Scientist: This site on a thioredoxin domain-containing protein mixes small nonpolar side chains with acidic ones and exposed backbone. How does an antibody Fv cover such a surface while compensating the polar groups for the water they lose?

The target sequence is: MSRLKRLLGYALLMFMVMTAVDLWRSRDLPASAEVLGTLTTLDGNTVDLAAQSRQEPVLLYVWASWCGVCRLVSPMVNLVPGTVMSIAIASGSDQKVAAYMAGKGHDFEVINDADNRLARRLGIGVTPTLMVVHQGELKLATTGFTTLPGMLLRRWLVRIGD

The starting design is: VH: EVQLVQSGGDLVQPGGSLRLSCAVSGFYIILVAMTWVRQAPGRGLEWVSLIQRDGRTNYADSVKGRFTISRDNSKNTLYLQMNSLRVEDTAVYYCARVYDPRRKGLYLAYWGQGTLVTVSS VL: DIQMTQSPSALSASVGDRVTITCQASQDLNSFLNWYQQKPGKAPKLLIYDASKLATGVPSRFSGGGSGTDFTFTISSLQPEDIATYYCHQVYKYRMTFGQGTKVELK

In silico complex, binder last:
């Protein structure tokens, strides 16, 4: 009886500590997607990520055509249901990026950032980078190899604060 | 900023050939599916042909074997080659962008201005 | 191929009237049906996609509903600029069918 109550108390404390650590680490993330403004994808859509994220969470994927890890991550991003937006950095002209995506069979939307202006506004120095845009804010960013369950979990987690 | 500019409409005799063009700006046709839709004078809309993102093609039964849809991705231009033309092919021909199937719903938000093809002797 | 039947083929209504157009498919479309408006000499304009979703910039007086084989399109309060021909549209396995159209005129 008292042993069970003590175990439940330890479990609750551990959960509260882990939550506090996650919240403390998240305080250093870039605050706002508003810095991106209105963007145009290569398939002709005009997008305001901050506004779009107020309707549903948006998975934002930053990649490059020369990035080896991105070759492993991009197929998994292609399987993510719902709203996915990507930014290609330093990957050449619009035509080159469009041809690259067509050749790989990737159908997620892409904004071309040939000169890294958008990457600099976001403070992104490495690829791949994944994050969730929700309620106009950039959340739960990660760099390097990420799995499909990890992507889905990040999108689910931002909804908990609703 | 999205424009689909059509050209190539003409008067031709039955049995003749014609190639329609649809020059696209504002998006890259290699990333999307494209379609042709026609409308005979005083009539409704009739689907003609579609080219999928991966290059596979689909045709209405009324034009299959006579019409060929194609594209030149480097020129960002869609084509419709029409052979063995008949009087009933007389119509305004529209090109349109098919919205990406990733969302599983397909619709036509961007249309060209239309070009008239008249087949008569 | 999927057959699409629109009703009515033509209608006359006064400004402010509620206008309803129906579209019946020969097969279950789930919710994948679109509505277009076409004015004389112009290309069609998308109004409604996926049965009920309003396209960007389309006034809220336009609405769509239904699922499966029976779909409706409604103008809640007809305006003079809504005089046009309306078409339903479906895509299945990259093949398309349009309804025959409904011409809407002022009384």

Colleague: All the structures and binding changes here are computed, not measured. With each chain numbered sequentially, the starting contacts come from the heavy chain rather than the light. CDR-H1 lies across target L42, D43 and the helix bearing A98, while arginines in CDR-H2 and CDR-H3 hydrogen-bond to target backbone.

Scientist: Is the heavy F27L variant, in CDR-H1, an improvement over the start?

Colleague: Yes, a predicted improvement, and it becomes the current lead. Phenylalanine rests against target D43 and G44, whereas leucine touches only D43. A smaller nonpolar side chain may fit this loop more comfortably, though no new contact explains the gain.

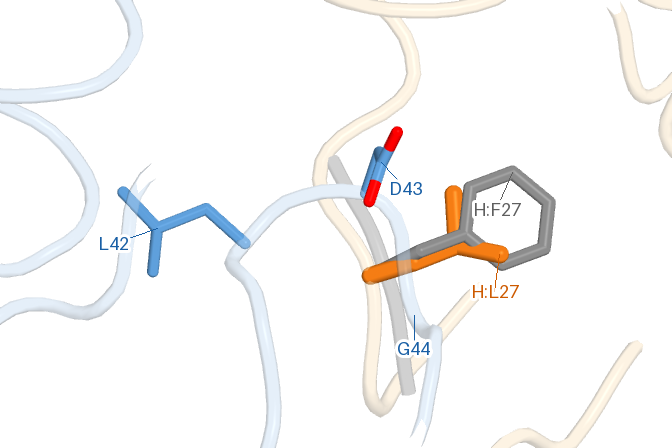
Heavy F27L is shown with target L42, D43 and G44, with the old side chain gray, the new one orange and the target residues blue. These views use one predicted model apiece and draw its polar contacts as dashes; the text counts only contacts that most of the models share.

Scientist: Does heavy L31W, in the same loop, favor or disfavor binding?

Colleague: It strongly disfavors predicted binding. Leucine sits against target L42 and A98, a nonpolar patch between loop and helix. The tryptophan variant cannot be placed reliably, so it is only an inference that the ring is too bulky.

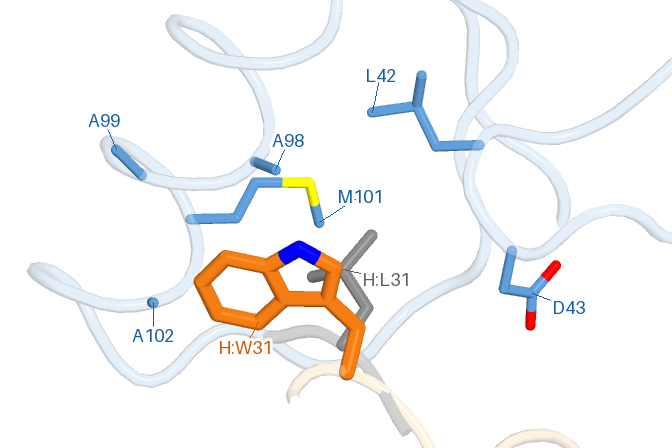
Heavy L31W is shown near target L42, D43, A98 and M101.

Scientist: True or false: heavy L31N strengthens binding.

Colleague: False; predicted binding gets much weaker, and the complex has no dependable arrangement. Asparagine is close to leucine in size, but its amide needs hydrogen bonds that the side chains of target L42 and A98 cannot supply. Size alone seems insufficient.

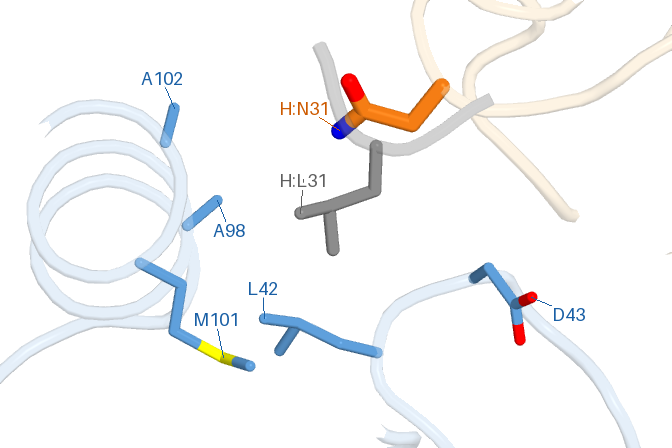
Heavy L31N is shown near target L42, D43 and A98.

Scientist: Is heavy R102K, in CDR-H3, an improvement over the current lead?

Colleague: No, it's predicted to be on par, so arginine stays. Lysine keeps the hydrogen bonds to the backbone of target N78 and V80 and gains contact with F108. The salt bridge to target D107 goes, as does the bond from heavy Y99 to target N45. Either long, positive side chain appears able to serve that backbone.

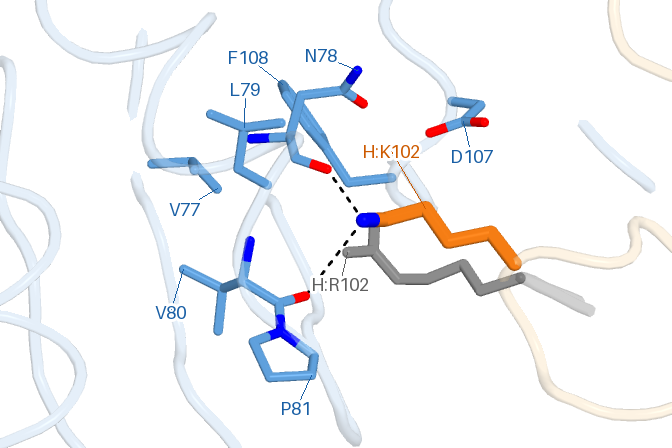
Heavy R102K is shown with target N78, V80, D107 and F108.

Scientist: Comment on whether heavy L31T favors or disfavors binding.

Colleague: It heavily disfavors binding in the model. Threonine still reaches target A98 but trades L42 for D43. Heavy Y28 also loses target A98, while heavy R102 gains contact with target N78. The shorter, more polar side chain probably cannot span the nonpolar patch.

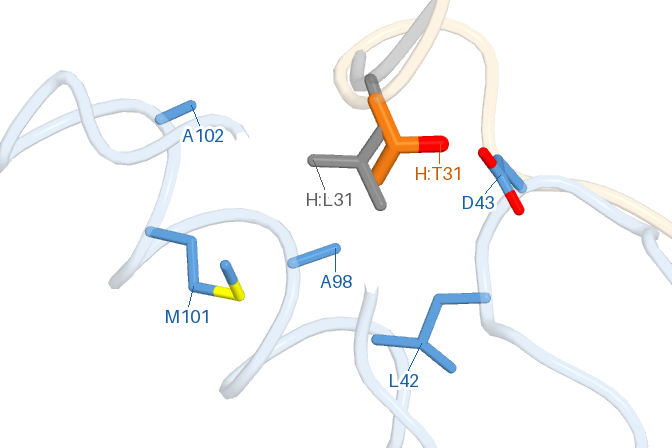
Heavy L31T is shown beside target L42, D43 and A98.

Scientist: True or false: heavy L27K strengthens binding.

Colleague: False; binding is expected to be far weaker. Leucine's neighbor is target D43, so a salt bridge might seem plausible, but no trustworthy bound structure emerges. A nearby acid is apparently not enough to make a positive charge welcome.

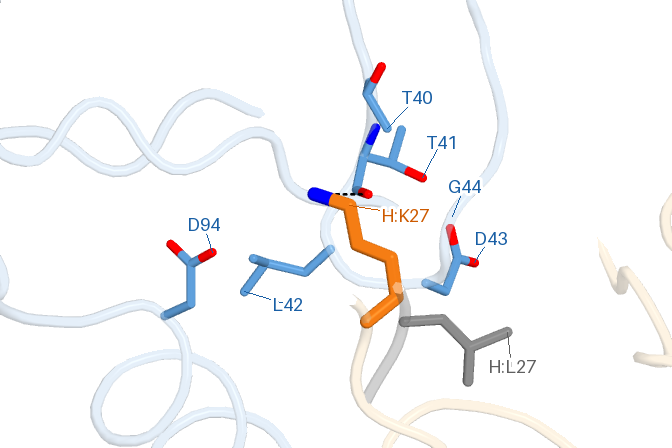
Heavy L27K is shown with target L42, D43, G44 and D94.

Scientist: Does heavy I30A, also in CDR-H1, improve on the current lead?

Colleague: No, its computed binding is about the same, and isoleucine stays. Isoleucine covers target A98 and A102 on the helix, while alanine only grazes A102. Heavy R103 meanwhile gains a salt bridge to target D107. Either the lost contact matters little or the new pairing offsets it.

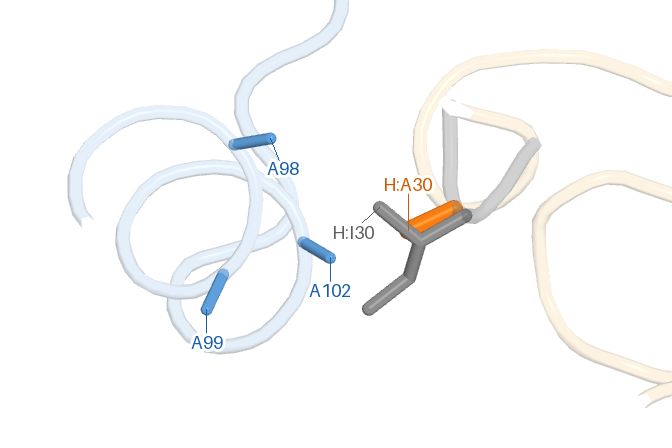
Heavy I30A is shown against target A98, A99 and A102.

Scientist: Does heavy Y99Q, in CDR-H3, favor or disfavor binding?

Colleague: It favors predicted binding, and joins heavy F27L in the current lead. Tyrosine both leans on target N45 and hydrogen-bonds to it; glutamine keeps just the bond. Heavy R97 gains a salt bridge to target D43, and heavy R102 settles against target D107. Removing the ring may let those arginines approach their acidic partners more closely.

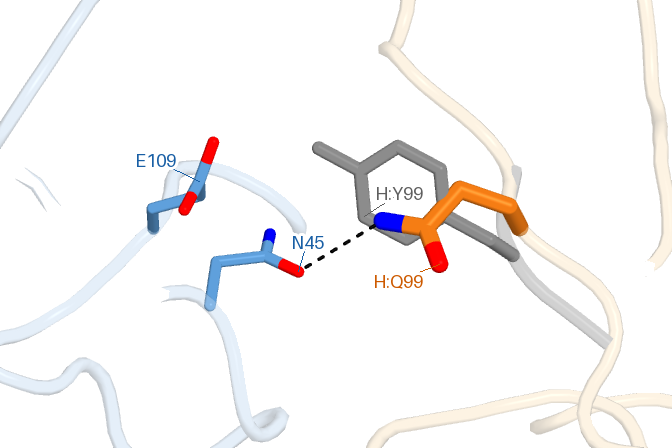
Heavy Y99Q is shown with target N45 and E109.

Scientist: True or false: heavy L27F, restoring the starting residue, now strengthens binding.

Colleague: False; modelled binding gets far weaker. Phenylalanine touches target D43 as leucine does, but heavy V32 loses its contact with that aspartate and heavy R97 loses its salt bridge to it. Heavy Q99 also lets go of target N45. The ring seems to unsettle how its neighbors meet this target loop.

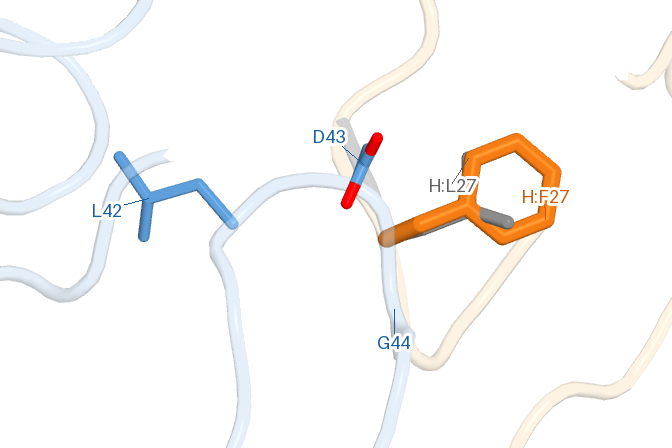
Heavy L27F is shown beside target L42, D43 and G44.

Scientist: Is the heavy L31K variant an improvement?

Colleague: No, it's a large predicted step backward, with no reliable placement on the target. Lysine has a hydrocarbon stem, but bringing its charged tip into leucine's place by target L42 and A98 is probably costly.

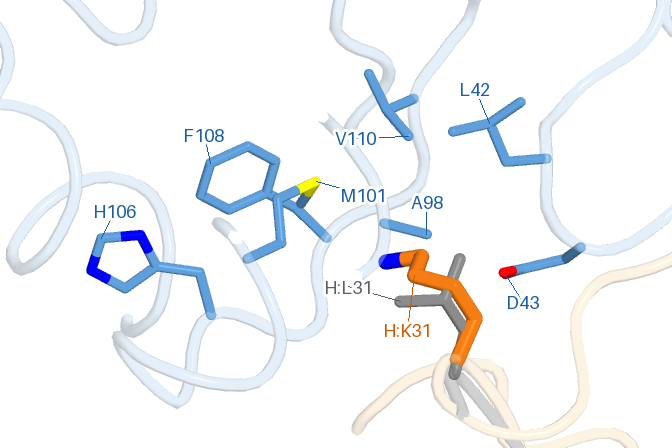
Heavy L31K is shown with target L42, D43, A98 and F108.

Scientist: Comment on how heavy R53Y, in CDR-H2, affects binding.

Colleague: It sharply disfavors predicted binding. Arginine hydrogen-bonds to the backbone of target H106 and lies against D107, whereas tyrosine makes no lasting contact. The rigid, neutral ring presumably cannot replace a flexible, positive donor beside this acidic loop.

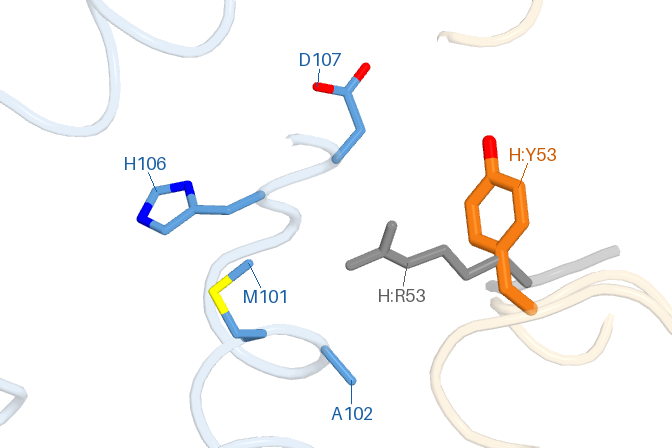
Heavy R53Y is shown near target M101, A102, H106 and D107.

Scientist: True or false: heavy R102F strengthens binding.

Colleague: False; computed binding falls steeply. Phenylalanine gives up the bonds to target N78 and V80 and the contacts with D107 and F108, lying instead against Q52, T83, V84 and M85. New salt bridges from heavy R103 to target D107 and heavy K104 to target E56 do not compensate. Since lysine is tolerated here, the missing ingredient is probably a positive group that bonds to backbone.

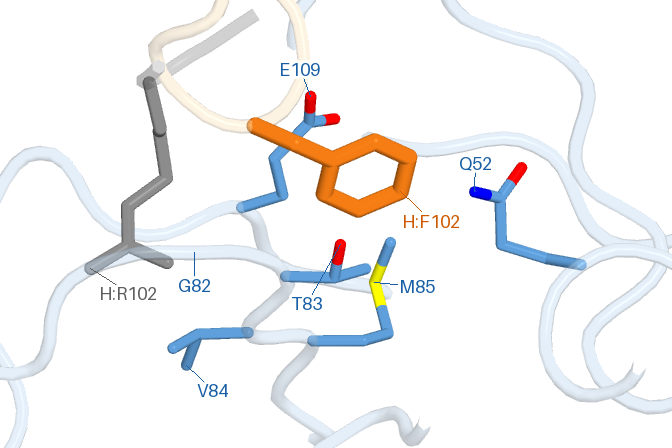
Heavy R102F is shown with target Q52, T83, V84 and M85, with the old binder laid onto the new pose.

Scientist: Is heavy L31E an improvement over the current lead?

Colleague: No, it's predicted to be far worse, and its bound arrangement is uncertain. Glutamate would put a charge on the patch formed by target L42 and A98, and nearby target D43 may add repulsion.

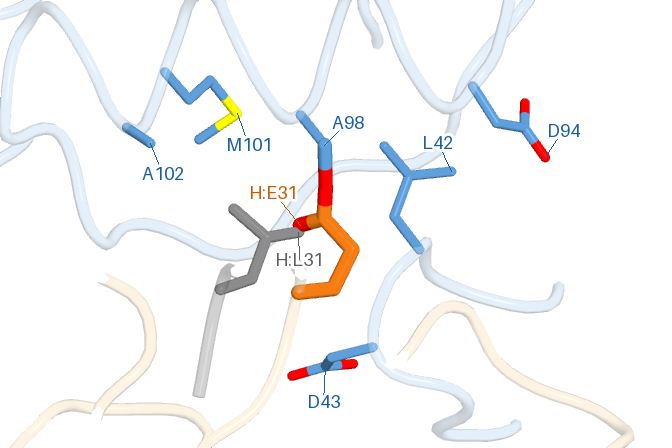
Heavy L31E is shown with target L42, D43, D94 and A98.

Scientist: Does heavy Y110G, in CDR-H3, favor or disfavor binding?

Colleague: It does neither in the prediction, so tyrosine stays. The ring only brushes target G44 and N45, and glycine has no persistent contact. The salt bridge from heavy R97 to target D43 and the bond from heavy Q99 to target N45 also disappear. The contacts don't explain why that costs so little, which cautions against treating either as essential.

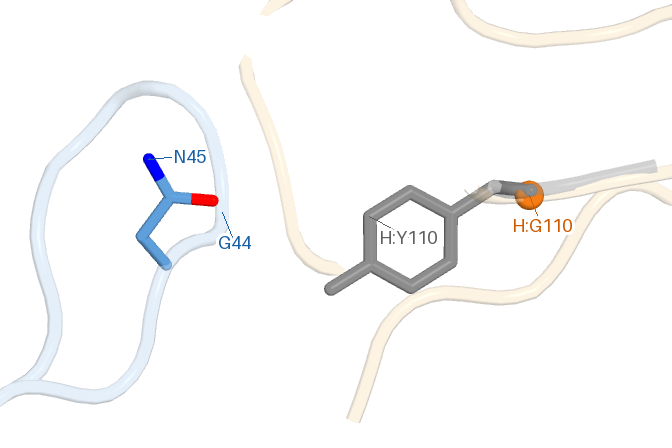
Heavy Y110G is shown beside target G44 and N45.

Scientist: True or false: heavy R103G, in the same loop, strengthens binding.

Colleague: False; predicted binding gets weaker. Neither residue consistently touches the target, yet heavy Q99 loses its bond to target N45 and heavy R102 sits less snugly against target D107. The effect may be indirect, with glycine loosening the loop or removing helpful positive charge.

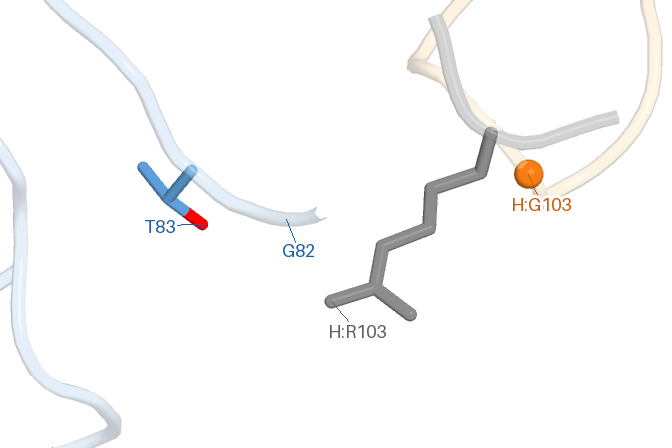
Heavy R103G is shown near target G82 and T83.

Scientist: Which design comes out best overall?

Colleague: The one carrying heavy F27L and Y99Q, with the light chain unchanged. It is predicted to bind far better than the start, with moderate confidence in the modelled interface.

Its sequence is: VH: EVQLVQSGGDLVQPGGSLRLSCAVSGLYIILVAMTWVRQAPGRGLEWVSLIQRDGRTNYADSVKGRFTISRDNSKNTLYLQMNSLRVEDTAVYYCARVQDPRRKGLYLAYWGQGTLVTVSS VL: DIQMTQSPSALSASVGDRVTITCQASQDLNSFLNWYQQKPGKAPKLLIYDASKLATGVPSRFSGGGSGTDFTFTISSLQPEDIATYYCHQVYKYRMTFGQGTKVELK

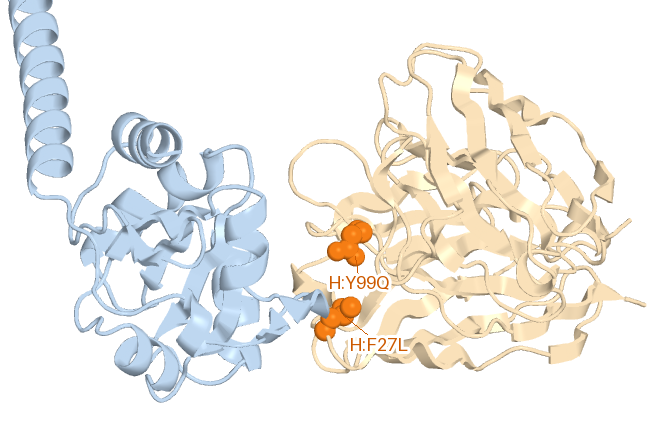
The whole final complex is shown with the target pale blue, the binder pale orange and the side chains from heavy F27L and Y99Q as orange spheres.

Scientist: What does this target want from a binder?

Colleague: In CDR-H1, the predictions favor medium-sized nonpolar side chains: heavy L27 against target D43, and heavy L31 across target L42 and A98. Heavy Y28 hydrogen-bonds to target D94 and the L42 backbone, though no variant tests it.

On the polar side, they favor long, positive donors: heavy R53 at the backbone of target H106, and arginine or lysine at heavy 102 for the backbone of target N78 and V80. Glutamine is preferred to tyrosine at heavy 99, facing target N45, while heavy R97 pairs with target D43. Heavy I30 and Y110 each tolerate a smaller residue.

The predictions argue against phenylalanine or lysine at heavy 27, bulky, polar or charged replacements at heavy 31, aromatic rings in place of heavy R53 or R102, and glycine at heavy 103.